Designing a nanobody against a HicB family protein from Coriobacteriia

Target sequence: MSKYTAKVQKADGWWVIEVPEIGYCTQARNYSELNTMTRDLIKITTDDEDIDVAYEYDLPSEVAEAVELKRQAAELEARAMRTQGIAAKKLHDMGVSLRDIGALLGISHQRAHQLVKAR

Starting nanobody: QVQLQESGGGLVQPGGSLRLSCAASGSSFRLSNMGWYRQVPGKERELVATITFAGRTDFADSARGRFTISRGNAKNTVYLQMNNLKPEDTAVYYCWSFYAGRRLTETWGQGTQVTVSS

Modelled complex:
Amino acid sequence: MSKYTAKVQKADGWWVIEVPEIGYCTQARNYSELNTMTRDLIKITTDDEDIDVAYEYDLPSEVAEAVELKRQAAELEARAMRTQGIAAKKLHDMGVSLRDIGALLGISHQRAHQLVKAR
Amino acid sequence: QVQLQESGGGLVQPGGSLRLSCAASGSSFRLSNMGWYRQVPGKERELVATITFAGRTDFADSARGRFTISRGNAKNTVYLQMNNLKPEDTAVYYCWSFYAGRRLTETWGQGTQVTVSS
């Protein structure tokens, strides 16, 4: 997994993103677009899709910490959901009941059923 | 540096359609975010639609569902297809470019008049 740095600042009505490792910049109109724009820039310039981006915000330290912690929590939750789905399907292929899958993964029987059925 | 030339404006009846084109020349079009703004005399320019270098689009509420934006990277051109035009769409339409590469450069076209009138 290749590591990149996104240096982020607010300037002239835009969110400005610098990625020093590739020597390119881009911008986003909205904060919510930062991750998408950063990843798009790295993909088009490097053709690398297995990337890890660390964000550095030119904002007050309290704001920067809050924003980064929230972003990291969202990424971890997404990874947990993908991993949990894989685990549920694997346990089901081993013949483990939906009830026992739920107990083992710490989710409801109904949620285990959804994960096993999802494509 | 990107240089922008708009075309396709004109007079059209309500309910009609126009297709605006913006030809980009000079610097790298591939890494440019592009878009269209419009301005009515006495008011500030307002966003109409944008398209990123990766092809992601966004629209102002007034344009959503009626306008389409696309880019032809082979011709370094951005298109705004405007359907179901209304008198309130009358404005000067400006092509806009924001270069997303080694430096950030904002560029505006000179504008093209769109008039929607019976």

The site spans the target's strands, including W14, V16 and G23 to Q27, the loop residue R29, and a helical face from E33 to T45. The nanobody's CDR3 lies against the strands, CDR2 meets the helix, and CDR1 touches both. Numbering is sequential along each chain and follows no antibody scheme.

All structures and binding effects here are model predictions, so experiments might show otherwise. Each candidate carries one nanobody mutation and is compared with the parent sequence, the best design so far.

1. The R to K variant at position 102, in CDR3, is predicted to bind about as well as the parent sequence. Arginine rests against target Y24, whereas lysine only grazes target G23. Elsewhere, binder N33 gains a hydrogen bond to target T26, while binder Y37 loses its bond to target R29 and binder L104 leaves T26. These changes may offset each other, and the mutation is not kept.

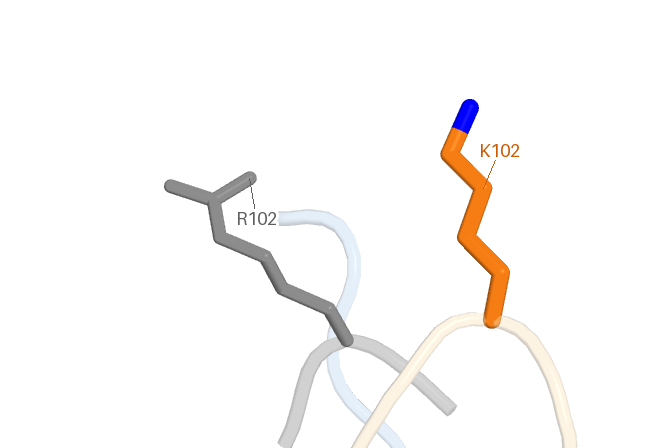
R to K at position 102, with the old binder laid onto the new pose, the old side chain gray and the new orange; target residues, otherwise blue, are too distant to draw. Each close-up shows one of several predicted models, with close polar atoms joined by dashes; some don't hold up in repeat predictions, and the text doesn't count them.

2. With A to L at position 100, in CDR3, the candidate is predicted to fall far below the parent sequence. Alanine sits against target T26, but the leucine variant cannot be placed reliably. There may be too little room beside the strand for a larger side chain. Alanine stays.

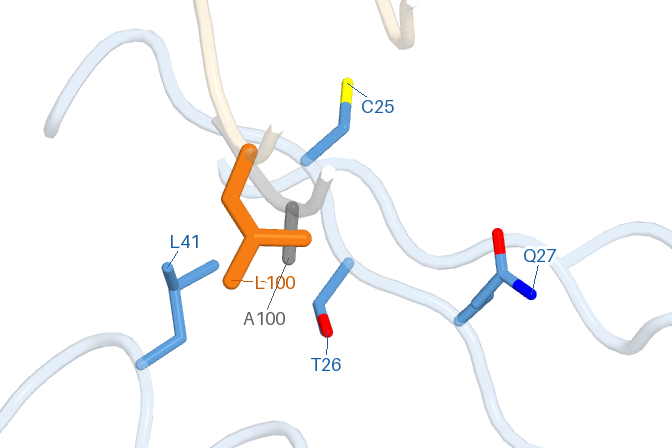
A to L at position 100, with target C25, T26, Q27 and L41.

3. Taken alone, F to Q at position 98, in CDR3, is expected to weaken binding. Phenylalanine packs against target Q27, and no dependable pose emerges with glutamine. A polar amide is plausibly a poor substitute for that nonpolar surface, and the mutation is dropped.

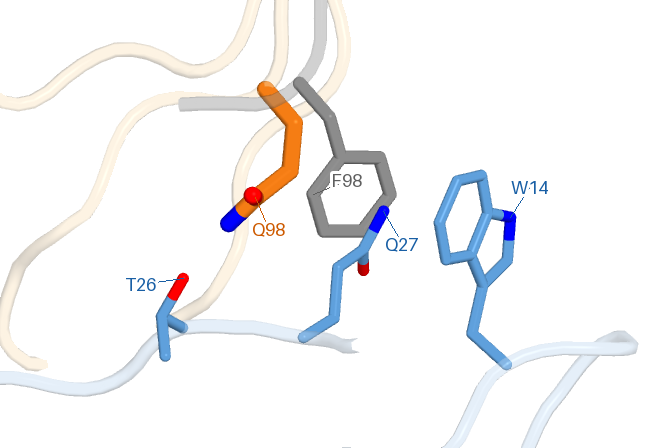
F to Q at position 98, with target W14, T26 and Q27.

4. The T to I variant at position 52, in CDR2, is predicted to bind far worse. Threonine contacts target M37, while the isoleucine variant has no trustworthy pose. A hydrophobic group would seem to suit methionine, so threonine's size or hydroxyl may matter. It stays.

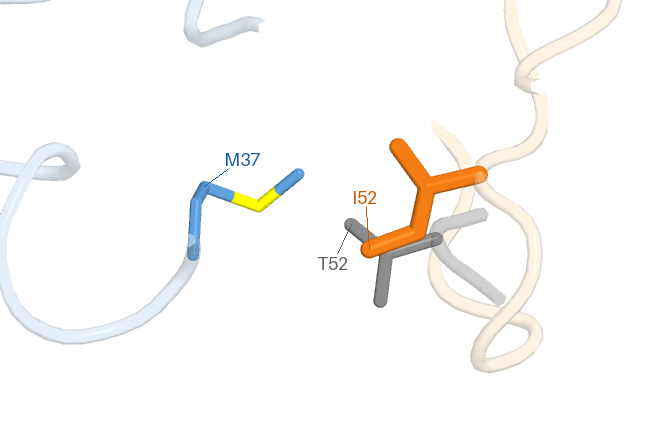
T to I at position 52, with target M37.

5. With G to S at position 101, in CDR3, the candidate matches the parent sequence in the predictions. Both residues make a backbone hydrogen bond to the backbone of target C25, which probably explains the tolerance. Binder L31 gains contact with target T45 and binder N33 bonds to target T26, while the links from binder Y37 to target R29 and binder R102 to target Y24 disappear. Glycine is retained.

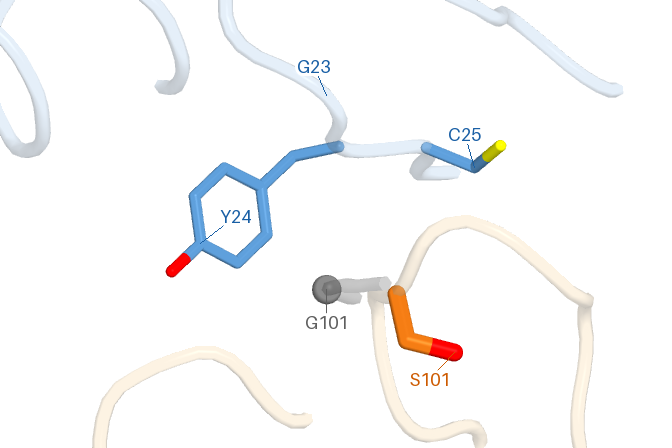
G to S at position 101, with target G23, Y24 and C25.

6. On its own, T to Y at position 52 is expected to loosen binding. Threonine's contact with target M37 gives way to an uncertain placement. The aromatic ring may be hard to accommodate against the helix, and the parent sequence stands.

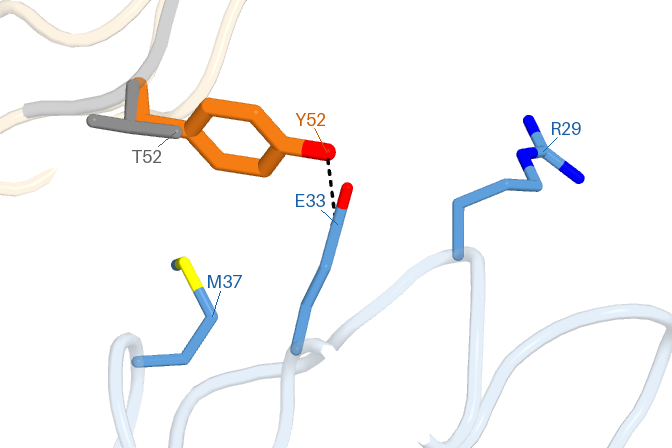
T to Y at position 52, with target R29, E33 and M37.

7. The T to G variant at position 52 is predicted to bind worse and is set aside. Glycine has no side chain to lay against target M37, and the complex has no reliable arrangement. Since shrinking this residue hurts as well as enlarging it, the position appears to need a particular fit.

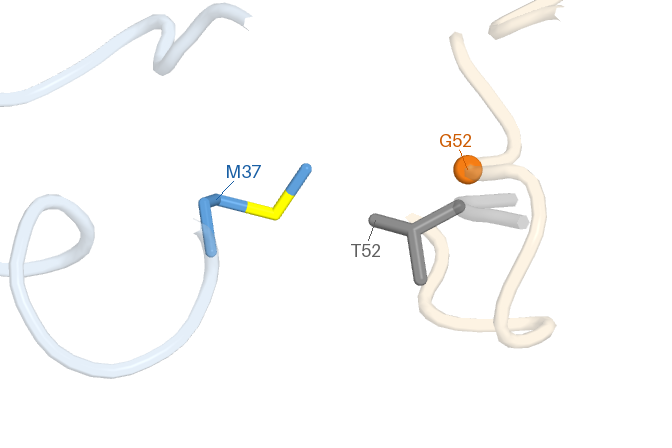
T to G at position 52, with target M37.

8. With R to Y at position 102, the candidate is computed to be level with the parent sequence. Arginine's packing against target Y24 becomes a light touch on target G23 and Y24. Target R29 trades its hydrogen bond with binder Y37 for a salt bridge with binder D58, and binder F98 reaches target W14. Position 102 seems permissive, and arginine remains.

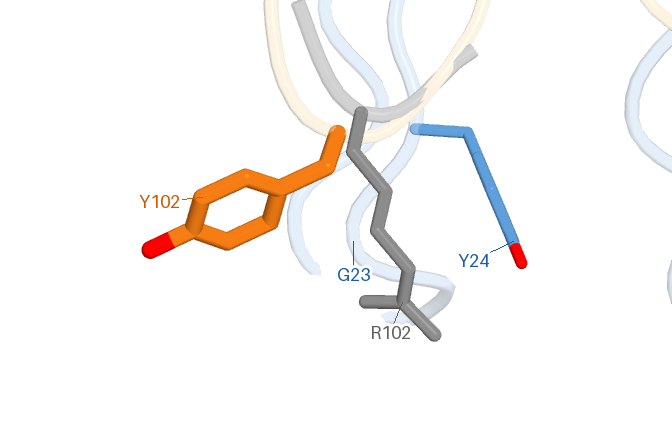
R to Y at position 102, with target G23 and Y24.

9. By itself, F to E at position 98 is expected to weaken binding greatly. The ring that meets target Q27 is gone, and no convincing pose is found. Glutamate fares worse than glutamine, perhaps because a charge is costlier to remove from water than a neutral amide. The mutation is discarded.

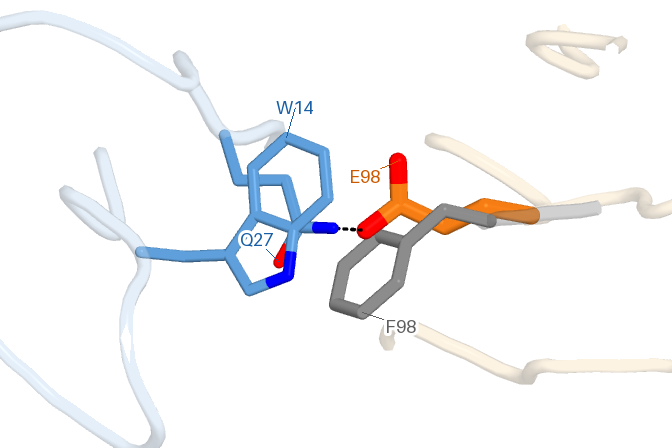
F to E at position 98, with target W14 and Q27.

10. The F to G variant at position 53, in CDR2, is predicted to bind far worse. Phenylalanine lies across target M37, D40, L41 and I44, and without it the nanobody's placement is uncertain. The ring likely anchors CDR2 on this largely hydrophobic patch of helix, and it is retained.

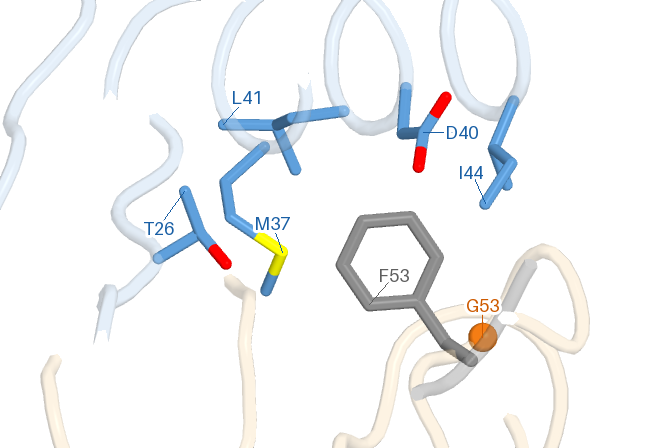
F to G at position 53, with target T26, M37, D40, L41 and I44.

11. With A to G at position 100, the candidate is predicted to outperform the parent sequence. Alanine's packing against target T26 is replaced by a hydrogen bond between the backbones of glycine and target C25. Removing the methyl group may let the loop settle against the strand, consistent with leucine's poor showing. Target R29 again switches from binder Y37 to D58, though that switch comes without a gain in candidate 8. This candidate becomes the parent sequence.

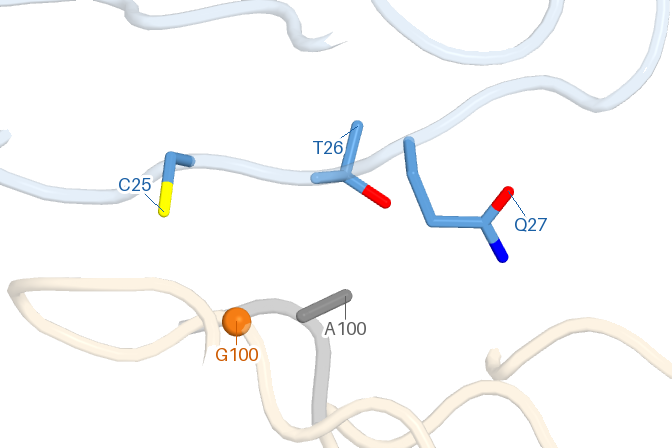
A to G at position 100, with target C25, T26 and Q27.

12. As a single change, F to I at position 98 is expected to tighten binding. In the current parent sequence, phenylalanine packs against target W14 and Q27, and isoleucine does the same. The contacts therefore do not explain the gain, although a smaller nonpolar group may fit more comfortably. The mutation is carried forward.

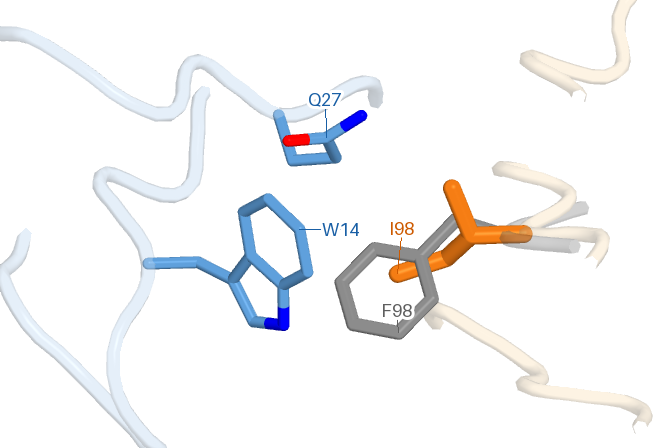
F to I at position 98, with target W14 and Q27.

13. The T to S variant at position 105, in CDR3, is predicted to bind about equally well. Neither residue makes a lasting contact with the target, so the lost methyl group probably matters little. Threonine stays.

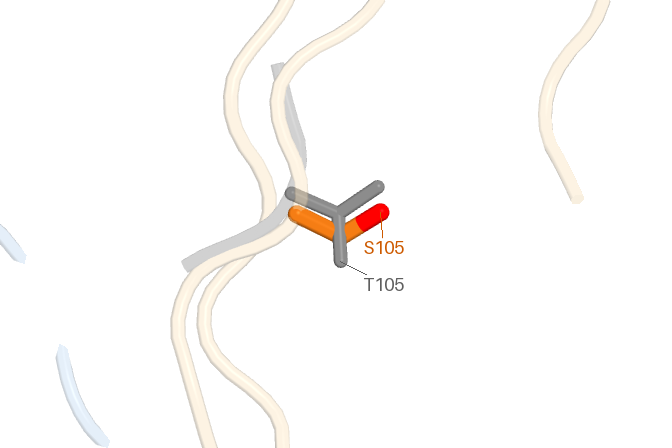
T to S at position 105, with no target residue near enough to draw.

14. With T to K at position 52, the candidate is predicted to underperform the parent sequence by a wide margin. Lysine keeps the contact with target M37 and adds a salt bridge to target E33, so the contacts leave the loss unexplained. Fitting a long, charged chain here may cost more than the bridge returns. The mutation is rejected.

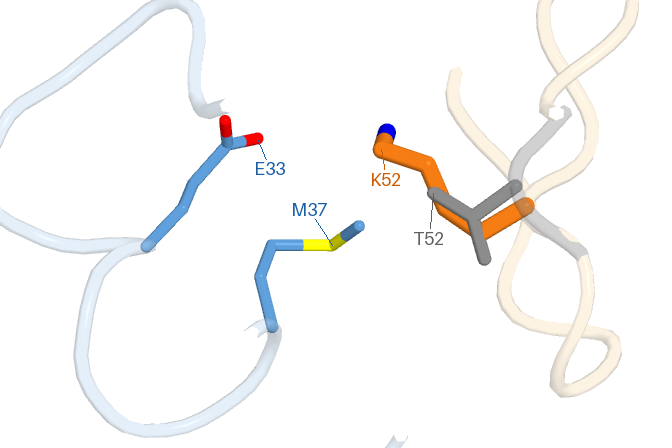
T to K at position 52, with target E33 and M37.

15. Taken alone, R to Q at position 103, in CDR3, is expected to leave binding about the same. Both residues merely brush target C25, suggesting that the positive charge contributes little. The parent sequence is unchanged.

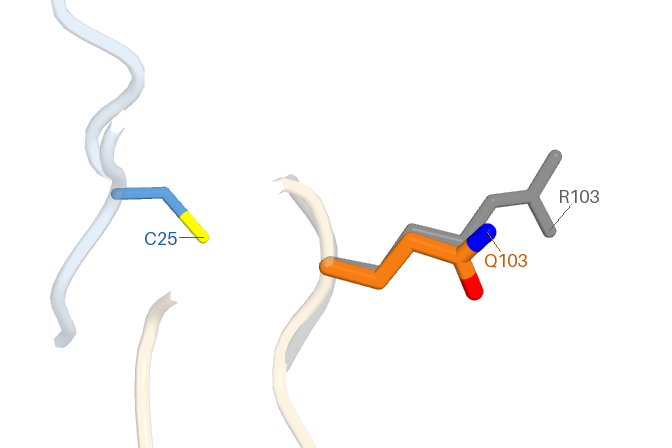
R to Q at position 103, with target C25.

16. The I to Q variant at position 98 is predicted to bind far worse. Glutamine still lies against target Q27 and even hydrogen bonds to it, but loses the packing with target W14. Binder F53 also parts from target M37. As with the earlier polar replacements, nonpolar packing appears to be what this position needs, and isoleucine stays.

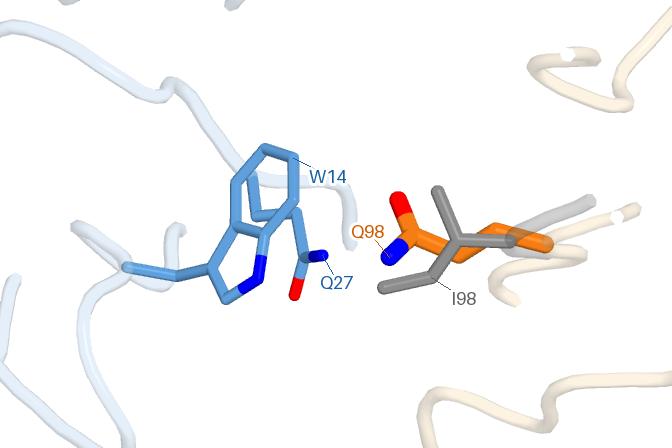
I to Q at position 98, with target W14 and Q27.

17. With L to K at position 104, in CDR3, the candidate trails far behind the parent sequence in the predictions. Leucine covers target V16, C25, T26 and Q27, whereas lysine only skims target A11 and D12. The backbone bond from binder G101 to target C25 is lost too. Leucine's hydrophobic packing probably helps hold the loop on the strands, and it is kept.

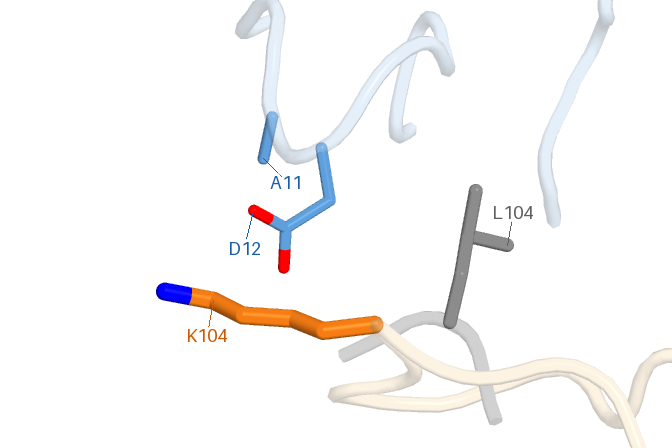
L to K at position 104, with target A11 and D12 and the old binder laid onto the new pose.

18. On its own, W to L at position 96, in CDR3, is expected to strengthen binding. In the current parent sequence, tryptophan makes only glancing contact with target W14 and Q27, while leucine packs against W14. Hydrogen bonds also form from binder N33 to target T26 and from binder E106 to target W14. The smaller side chain may let its neighbours settle around the target's indole ring. The mutation joins the parent sequence.

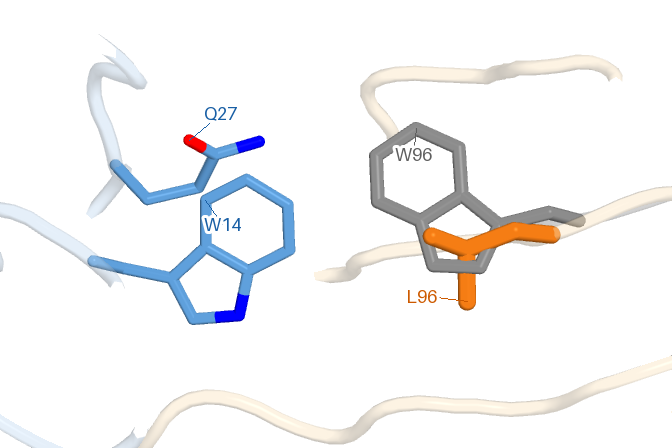
W to L at position 96, with target W14 and Q27.

19. The N to L variant at position 33, in CDR1, is predicted to bind far worse. Leucine contacts target W14 and Q27, but its side chain cannot reproduce asparagine's hydrogen bond to target T26. The bond from binder E106 to target W14 also disappears. The added packing apparently fails to repay these polar losses, so asparagine remains.

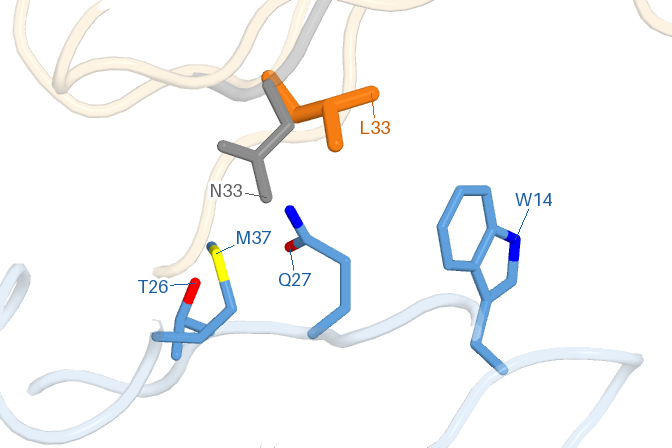
N to L at position 33, with target W14, T26, Q27 and M37.

The best design is candidate 18, which combines W to L at position 96, F to I at position 98 and A to G at position 100. It is predicted to bind far better than the starting nanobody, with moderate confidence in the modelled interface.

Final nanobody: QVQLQESGGGLVQPGGSLRLSCAASGSSFRLSNMGWYRQVPGKERELVATITFAGRTDFADSARGRFTISRGNAKNTVYLQMNNLKPEDTAVYYCLSIYGGRRLTETWGQGTQVTVSS

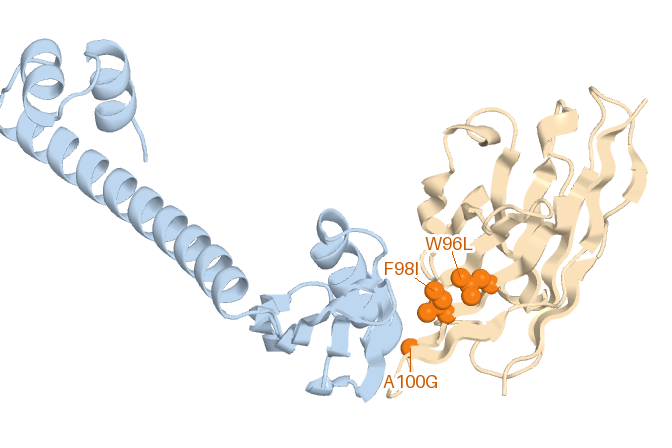
The whole final complex, with the target pale blue, the binder pale orange and the side chains that differ from the start as orange spheres.

Along the target's strands, the predictions favor a CDR3 that pairs backbone to backbone and packs with aliphatic side chains. Binder positions 100 and 101 bond to target C25, with glycine preferred at 100 and either glycine or serine accepted at 101. Binder L96 and I98 meet target W14, while binder L104 covers target V16 and C25 to Q27. Polar support comes from binder N33 at target T26 and binder E106 at target W14.

On the helix, the predictions favor keeping the binder's phenylalanine at 53 and threonine at 52. Binder R30 and L31 against target I44, and the salt bridges from binder R56 and D58 to target D40 and R29, add to the interface, though no mutation tests them. Binder positions 102, 103 and 105 tolerate the changes tried. The changes to avoid are bulk at 100, polar or charged residues at 98, lysine at 104, leucine at 33, removal of the side chain at 53 and replacement of threonine at 52, even when they offer a new hydrogen bond or salt bridge.